Antibody loop replacements against a DUF1292 protein

The target is a small DUF1292 domain-containing protein from Clostridiaceae. The antibody Fv meets it along the N-terminal segment and across neighbouring strands and an acidic loop.

Target sequence: MKDKIYSFRNENGDLLSYIVKEQLSVNSNDYIIMTPEKNKSKIEVYKYNYDEDNEALELVDDEKTIKMLKTISKVM

Starting Fv: VH: EVQLVESGGGLVQPGGSLRLSCVASGLTFDDDLVSWVRQAPGKGLEWVSAIDVYTGTTYYSDSVKGRFTISRDSSMNTLYLQMDSLRVEDTAVYFCARHGGYETDDTIEIQGYLEYWGQGTLVTVSS VL: QSVVTQPPSVSAAPGQKVTISCSGGSFGSNSGFVSWYQQLPGTAPKLLIYDTSKRPSGIPDRFSGSKSGTSATLDITGLQTGDEADYYCGTFLIFSFRMVFGGGTKLTVL

Structure prediction before any mutation:
């Protein structure tokens, strides 16, 4: 199965490309675990928010949340 | 040449049901993302539903969720939109549209734009 | 209502230039790719611009797109009476697999 590349541009117009590895729902929060296309050994965790035709990702760097997700995730 | 042809529109009373078809020619649906988009008379475009044909995953706008079901035929050239519990505000021309795609050697990237559009089929929900 | 805003109408004479804007919150977070659609009276929409500034085959270069910050623009130069149509911008929410359209802009060529 081919990887899906999810691409978006930041506020500066830079193209950012990621491979989505896992999507989790935990305690009514949605998380996306993905790797930068250019650095596939790096795992990044984002909280996914969707409201009124807007979607947003917030980088998760909180150690408590990351430790909790590691107990559940198949890829972390 | 790729063509998408919608059919199944018509006049139906509120609370009724209708099934729309989208038939592709010049291709079969395979690794495609395909959407239904509607346009109420005199209004703008509104996205309704999509299906990722490869994974079988379906997506719905909040306005139709629980009432509409998108599906595909086993022949891989026809998609359906089953519309139940129809309301007056569902009155619109319904378009089938295939998203543009792009493959690399190792990946499928979905660009999201709507590359091919059908001509539309009119659904009128009225007493 | 769409959170993606377009002016409801624009007009100009044949041979002139118009600019149609498209802005909204989605462009600031997840919309690196803007598409534009032309809908001639009584017809289905047609793809005009994808990936913010790219033209499909058969679209003349007097149609051009760009993006600055959270705003996208469609420029149409050398206006012709056949350009009279409704124009929609769109963006794809890549994690929810949804298309979001602007409210549309009616172009009148006077």
């Amino acid at each position: 199965m081919k990887d899906k590349i999810y691409s978006f541009r930041n506020e500066n117009g830079d193209l950012l490309s990621y491979i989505v590895k896992e999507q989790l729902s935990v305690n009514s929060n949605d998380y996306i675990i993905m790797t930068p296309e250019k650095n596939k050994s790096k795992i990044e965790v984002y909280k996914y928010n969707y409201d009124e035709d807007n979607e947003a990702l917030e980088l998760v760097d909180d150690e408590k949340t990351i430790k909790m997700l590691k107990t559940i995730s198949k890829v972390m | 040449e790729v063509q998408l042809v919608e059919s199944g529109g018509g006049l139906v009373q509120p609370g009724g049901s209708l099934r729309l078809s989208c038939v592709a020619s010049g291709l079969t649906f395979d690794d495609d993302l395909v959407s239904w988009v509607r346009q109420a008379p005199g209004k703008g475009l509104e996205w309704v539903s999509a299906i990722d044909v490869y994974t079988g995953t379906t997506y719905y706008s909040d306005s139709v969720k629980g009432r509409f079901t998108i599906s595909r035929d086993s022949s891989m050239n026809t998609l359906y939109l089953q519309m139940d519990s129809l309301r007056v505000e569902d009155t619109a021309v319904y378009f089938c549209a295939r998203h543009g795609g792009y493959e690399t050697d190792d990946t499928i990237e979905i660009q999201g734009y709507l590359e091919y559009w059908g001509q539309g089929t009119l659904v009128t929900v009225s007493s | 209502q769409s959170v993606v805003t377009q002016p409801p109408s624009v007009s100009a004479a044949p041979g002139q230039k118009v600019t149609i804007s498209c802005s909204g919150g989605s462009f600031g977070s997840n919309s690196g790719f803007v598409s534009w659609y032309q809908q001639l009276p009584g017809t289905a929409p047609k793809l005009l611009i994808y990936d913010t500034s790219k033209r499909p085959s058969g679209i003349p270069d007097r149609f051009s797109g760009s993006k600055s910050g959270t705003s996208a623009t469609l420029d149409i130069t050398g206006l012709q009476t056949g350009d009279e149509a409704d124009y929609y911008c769109g963006t794809f929410l890549i994690f929810s697999f949804r298309m979001v359209f602007g409210g549309g802009t009616k172009l009148t060529v006077l």

Numbering is sequential along each chain. Antibody residues are marked HC (heavy chain) or LC (light chain), and unmarked residues belong to the target. All structures and effects here come from computation, with nothing measured by experiment. Each design is compared with the baseline, the best design up to that point.

1. LC L93Q + LC F95K. In CDR-L3, LC L93 rests against Y50, D53 and E55, while LC F95 contacts Y6, I32, M34, Y48, E55 and L57 and makes a backbone hydrogen bond to E55. Predicted binding is reduced, and the model finds no reliable pose. Lysine probably suits that largely hydrophobic patch poorly, though the pair doesn't isolate either replacement.

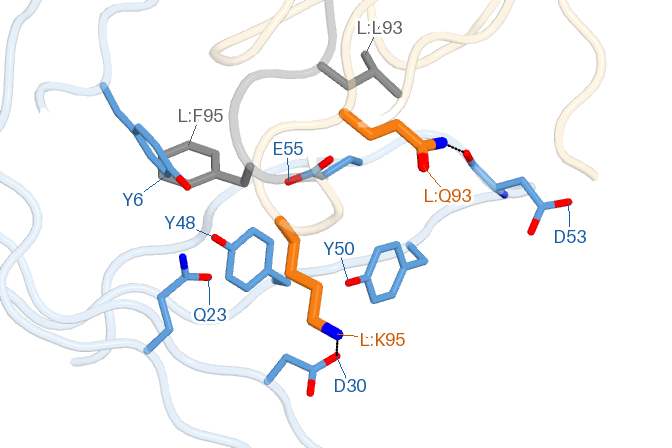
LC L93Q + LC F95K near Y6, Y48, Y50, D53 and E55, with old side chains gray, new ones orange and target residues blue. In every panel, a dashed line is a polar contact in that particular model; the text counts only contacts that most of the models share.

2. LC N30G. This CDR-L1 asparagine only grazes F8, E55, A56 and L57. Predicted binding is essentially unchanged, so the baseline stays. The pose is too uncertain to say what the glycine does.

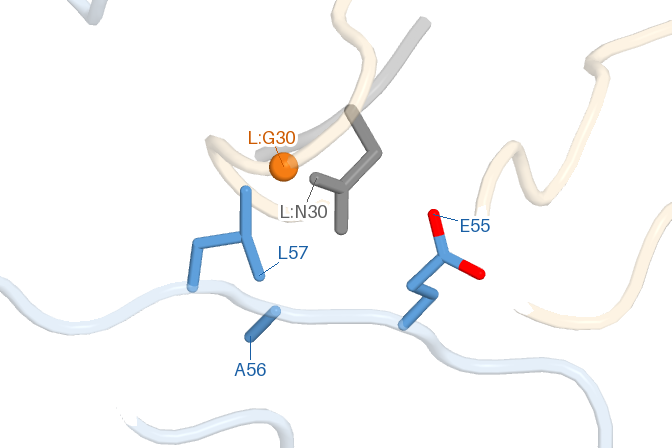
LC N30G beside E55, A56 and L57.

3. LC S29R. The CDR-L1 serine hydrogen-bonds to the E55 backbone and touches A56. Predicted affinity stays about level, and the replacement is not kept. The arginine just brushes R9. LC S26 loses a backbone hydrogen bond to N54 while HC T104 gains one to K2, so the changes may offset each other.

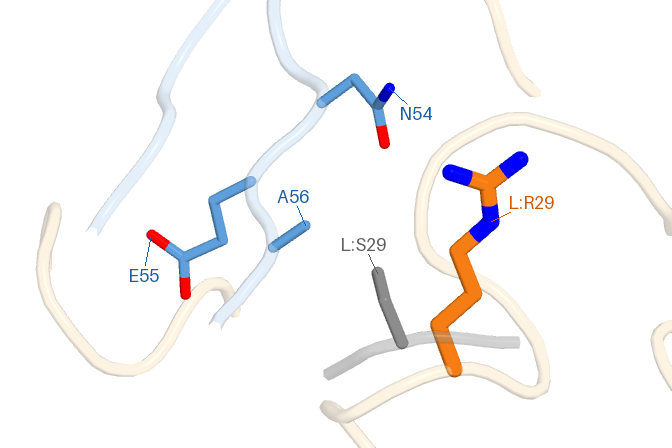
LC S29R beside N54, E55 and A56.

4. LC S96R. This CDR-L3 serine contributes a backbone hydrogen bond to E55. Predicted affinity increases, making this the new baseline. The arginine lies against Y48 and Y50 and hydrogen-bonds to Y48. LC R98 also gains a salt bridge with D53, and HC T104 a backbone hydrogen bond to K2. A long side chain with a polar tip seems well suited to the two tyrosines.

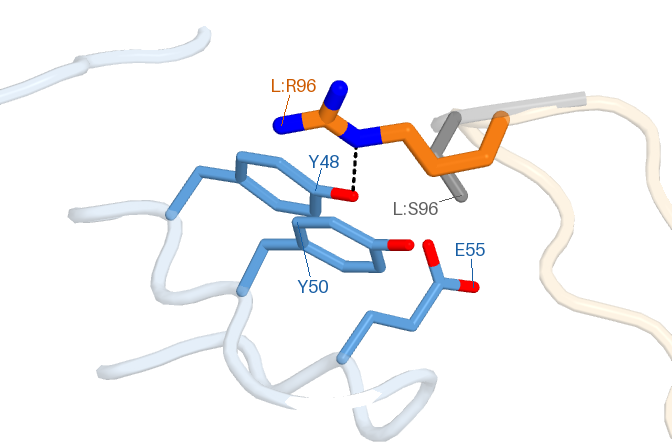
LC S96R with Y48, Y50 and E55.

5. LC D51Y. The aspartate, in CDR-L2, forms a salt bridge with R9. This design is less likely to bind, by the model. The tyrosine finds no lasting contact, and HC D31 and HC Y54 lose their polar bonds to K2. Giving up the charge pair is a plausible cause.

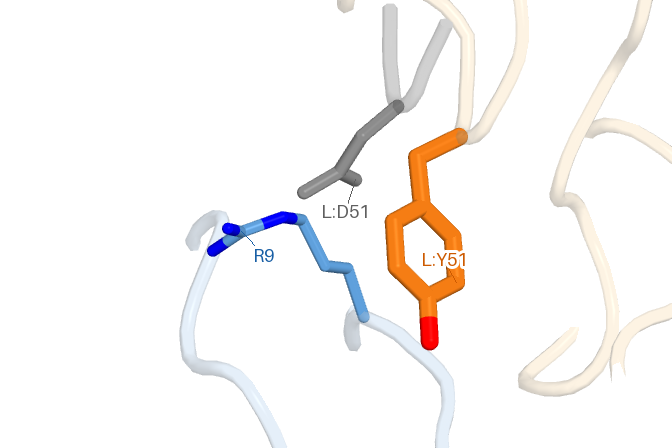
LC D51Y opposite R9.

6. LC N30G + LC L93F. In the current baseline, LC N30 touches F8 and hydrogen-bonds to the L57 backbone, and LC L93 contacts Y50, D53 and E55. Predicted affinity is lower. The phenylalanine spreads along E52 to E55, but hydrogen bonds from LC F95 to E55 and LC R96 to Y48 disappear, and the glycine hardly reaches the target. Either replacement could contribute.

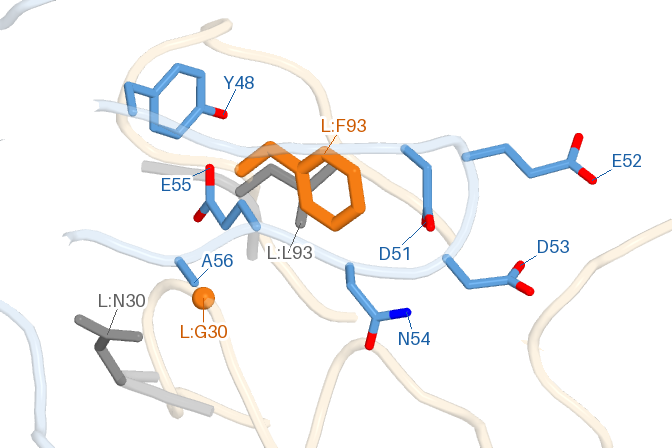
LC N30G + LC L93F near Y48 and the stretch from D51 to A56.

7. LC D51L. The starting point is again the aspartate paired with R9. Predicted affinity decreases. Leucine makes no stable contact, and LC F95 and LC F97 lose M34 and Y6, respectively. Two different uncharged residues have now fared worse, which suggests that the acid is useful in this baseline.

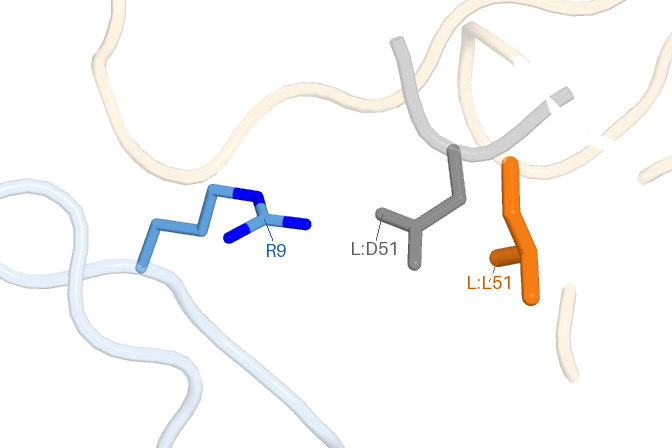
LC D51L opposite R9.

8. HC I108Y. This CDR-H3 isoleucine touches K2 and pairs backbone to backbone with D3 and I5. Predicted binding is greatly improved, and the design becomes the baseline. Tyrosine keeps that pairing and covers K2, D3 and K4, while HC D31 gains contact with K2 and LC F97 with K4. The broad ring probably gives the lysines' aliphatic stems a surface to lie on. The salt bridge from LC D51 to R9 is lost, so it is evidently not essential to the prediction.

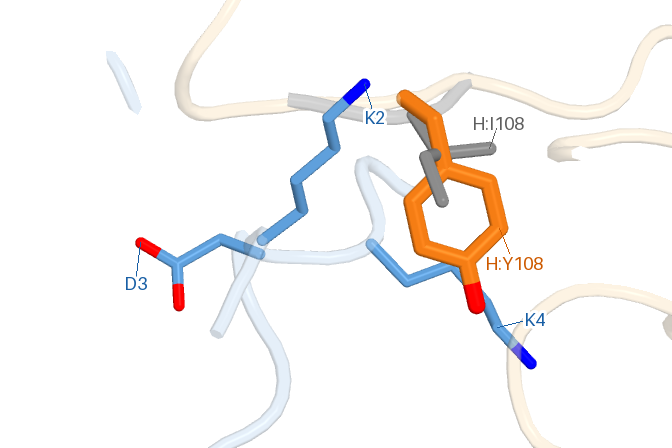
HC I108Y alongside K2, D3 and K4.

9. HC D52N. In CDR-H2, this aspartate makes a salt bridge with K4. Predicted affinity drops sharply, and no dependable pose emerges. Asparagine is nearly the same size but neutral, which points to the charge as the important feature.

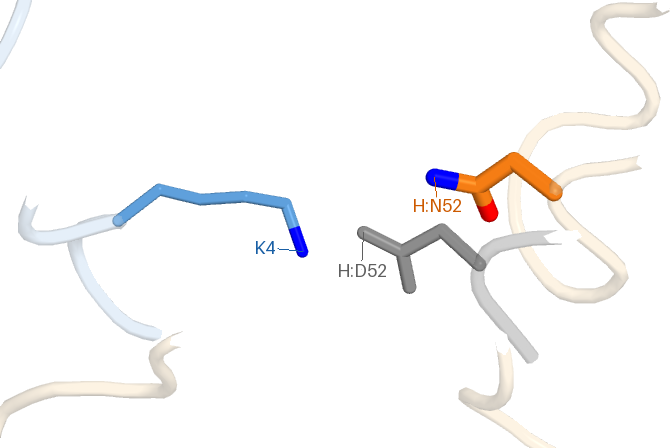
HC D52N next to K4.

10. LC R96V. The arginine hydrogen-bonds to Y48 and leans on Y50. Predicted binding is reduced. Valine touches both tyrosines but has no side-chain group for hydrogen bonding, so nonpolar contact alone appears insufficient here.

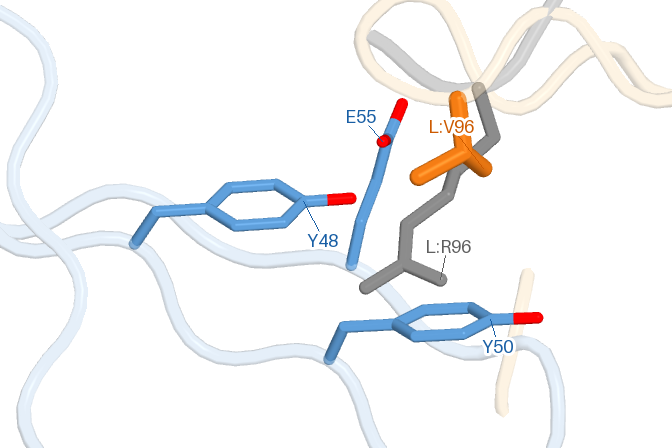
LC R96V with Y48, Y50 and E55.

11. LC I94F. This CDR-L3 isoleucine sits against F8 and makes a backbone hydrogen bond to E55. By the model, the design is much less likely to bind. Phenylalanine keeps the hydrogen bond but contacts Y6 instead of F8, while LC F95 loses M34 and LC F97 loses Y6. The larger ring seems to displace its neighbours.

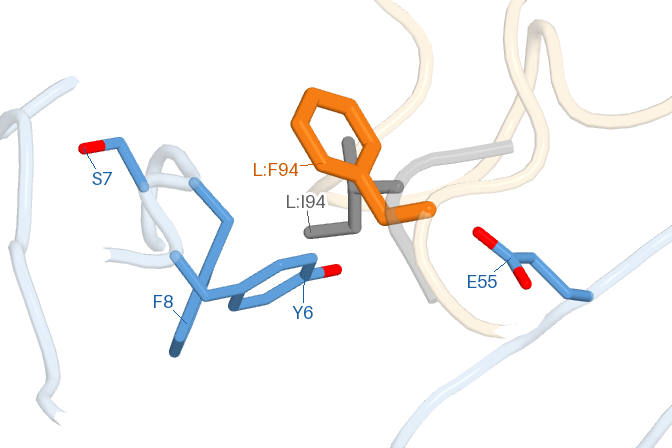
LC I94F among Y6, S7, F8 and E55.

12. HC Y108V + LC G32P. The tyrosine covers K2 to K4 and pairs with the D3 and I5 backbone, whereas the CDR-L1 glycine has no consistent contact. Predicted affinity is lower. Valine retains only the I5 bond, and HC D31 and HC Y54 lose contacts with K2. Proline reaches S7, F8 and L15, and HC I110 picks up K4 to Y6. The weakened hold on K2 and D3 may outweigh those gains, but the two effects can't be separated.

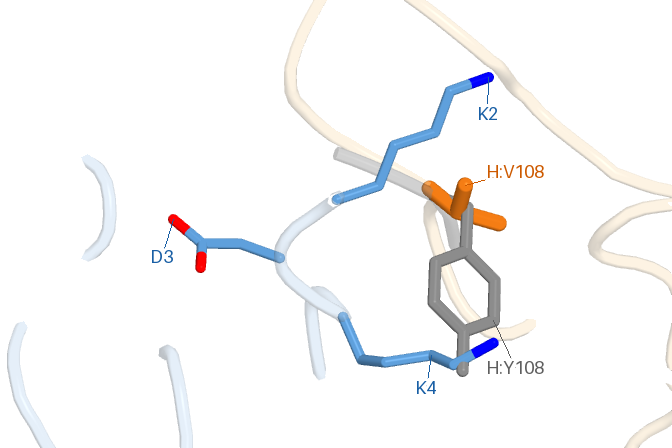
HC Y108V alongside K2, D3 and K4.

13. LC L93F. The leucine now contacts D53 and E55. Predicted affinity decreases substantially. The ring again extends along E52 to E55, and the same hydrogen bonds from LC F95 and LC R96 vanish as in design 6, along with the salt bridge from LC R98 to D53. The extra bulk likely disturbs how CDR-L3 sits on the acidic loop.

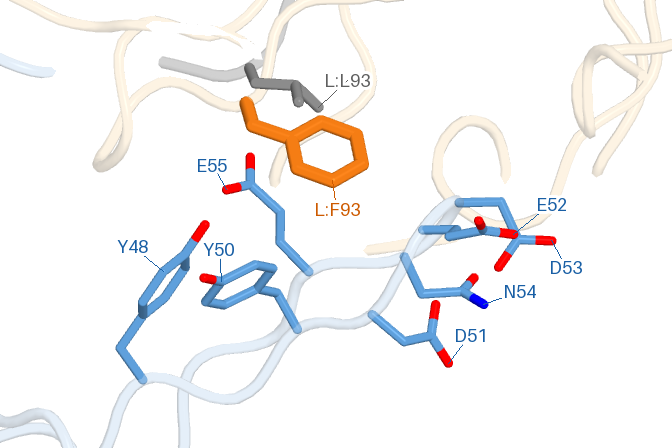
LC L93F near Y48, Y50 and the stretch from D51 to E55.

14. LC L93F + LC R96Q. The leucine touches D53 and E55, and the arginine engages Y48 and Y50. Predicted binding is reduced. Glutamine hydrogen-bonds to Y48 but misses Y50, phenylalanine touches only E55, and both LC R98 and LC V100 lose D53. The decline is smaller than with LC L93F alone, so glutamine may accommodate the ring somewhat better.

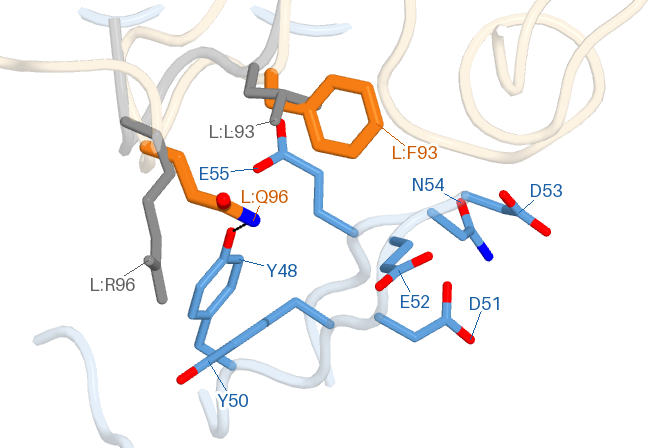
LC L93F + LC R96Q near Y48, Y50 and the stretch from D51 to E55.

15. HC D31Y + HC T55D. The CDR-H1 aspartate lies against K2 and forms a salt bridge with it, while the CDR-H2 threonine makes no persistent contact. Predicted affinity is higher, and both replacements enter the baseline. Tyrosine keeps contact with K2, and the new aspartate adds a second salt bridge to K4. HC E103 loses its salt bridge with K2, but HC D105 gains a backbone hydrogen bond to it. Better charge pairing at K4 is a plausible explanation, although neither replacement is tested alone.

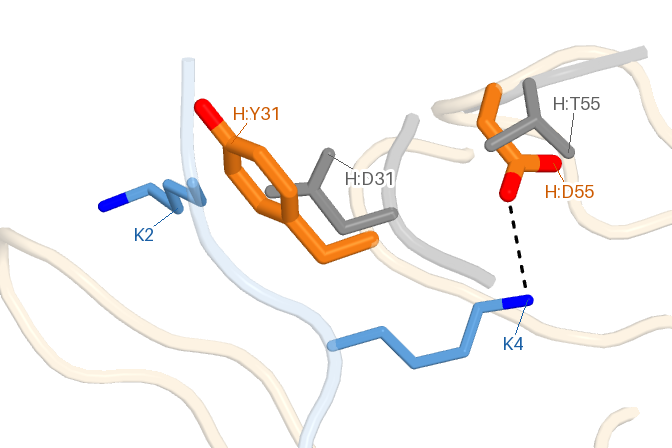
HC D31Y + HC T55D with K2 and K4.

Design 15 is the best overall, carrying LC S96R + HC I108Y + HC D31Y + HC T55D. Its predicted binding is far better than that of the starting Fv, and its interface is modelled with confidence.

Final Fv: VH: EVQLVESGGGLVQPGGSLRLSCVASGLTFDYDLVSWVRQAPGKGLEWVSAIDVYDGTTYYSDSVKGRFTISRDSSMNTLYLQMDSLRVEDTAVYFCARHGGYETDDTYEIQGYLEYWGQGTLVTVSS VL: QSVVTQPPSVSAAPGQKVTISCSGGSFGSNSGFVSWYQQLPGTAPKLLIYDTSKRPSGIPDRFSGSKSGTSATLDITGLQTGDEADYYCGTFLIFRFRMVFGGGTKLTVL

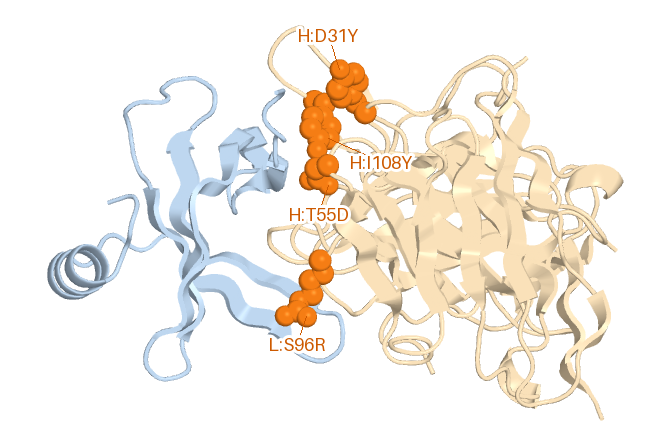
The final complex, with the target pale blue, the binder pale orange and side chains that differ from the start as orange spheres.

On the target's N-terminal segment, the predictions favor CDR-H3 backbone pairing with D3 and I5, tyrosine at HC 108 across K2 to K4, and an acid at HC 52 facing K4. Tyrosine at HC 31 and a second acid at HC 55 are favored as a pair.

On the strands and acidic loop, they favor keeping LC F95 in the hydrophobic patch formed by Y6, V20, I32, M34, Y48 and L57. Around it, they prefer aliphatic residues at LC 93 and LC 94, and arginine at LC 96 reaching Y48 and Y50, with LC R98 paired to D53. The changes to avoid, by the model, are phenylalanine at LC 93 or LC 94, valine at LC 96, polar residues at LC 93 and LC 95 together, and loss of the acid at HC 52 or, less certainly, LC 51.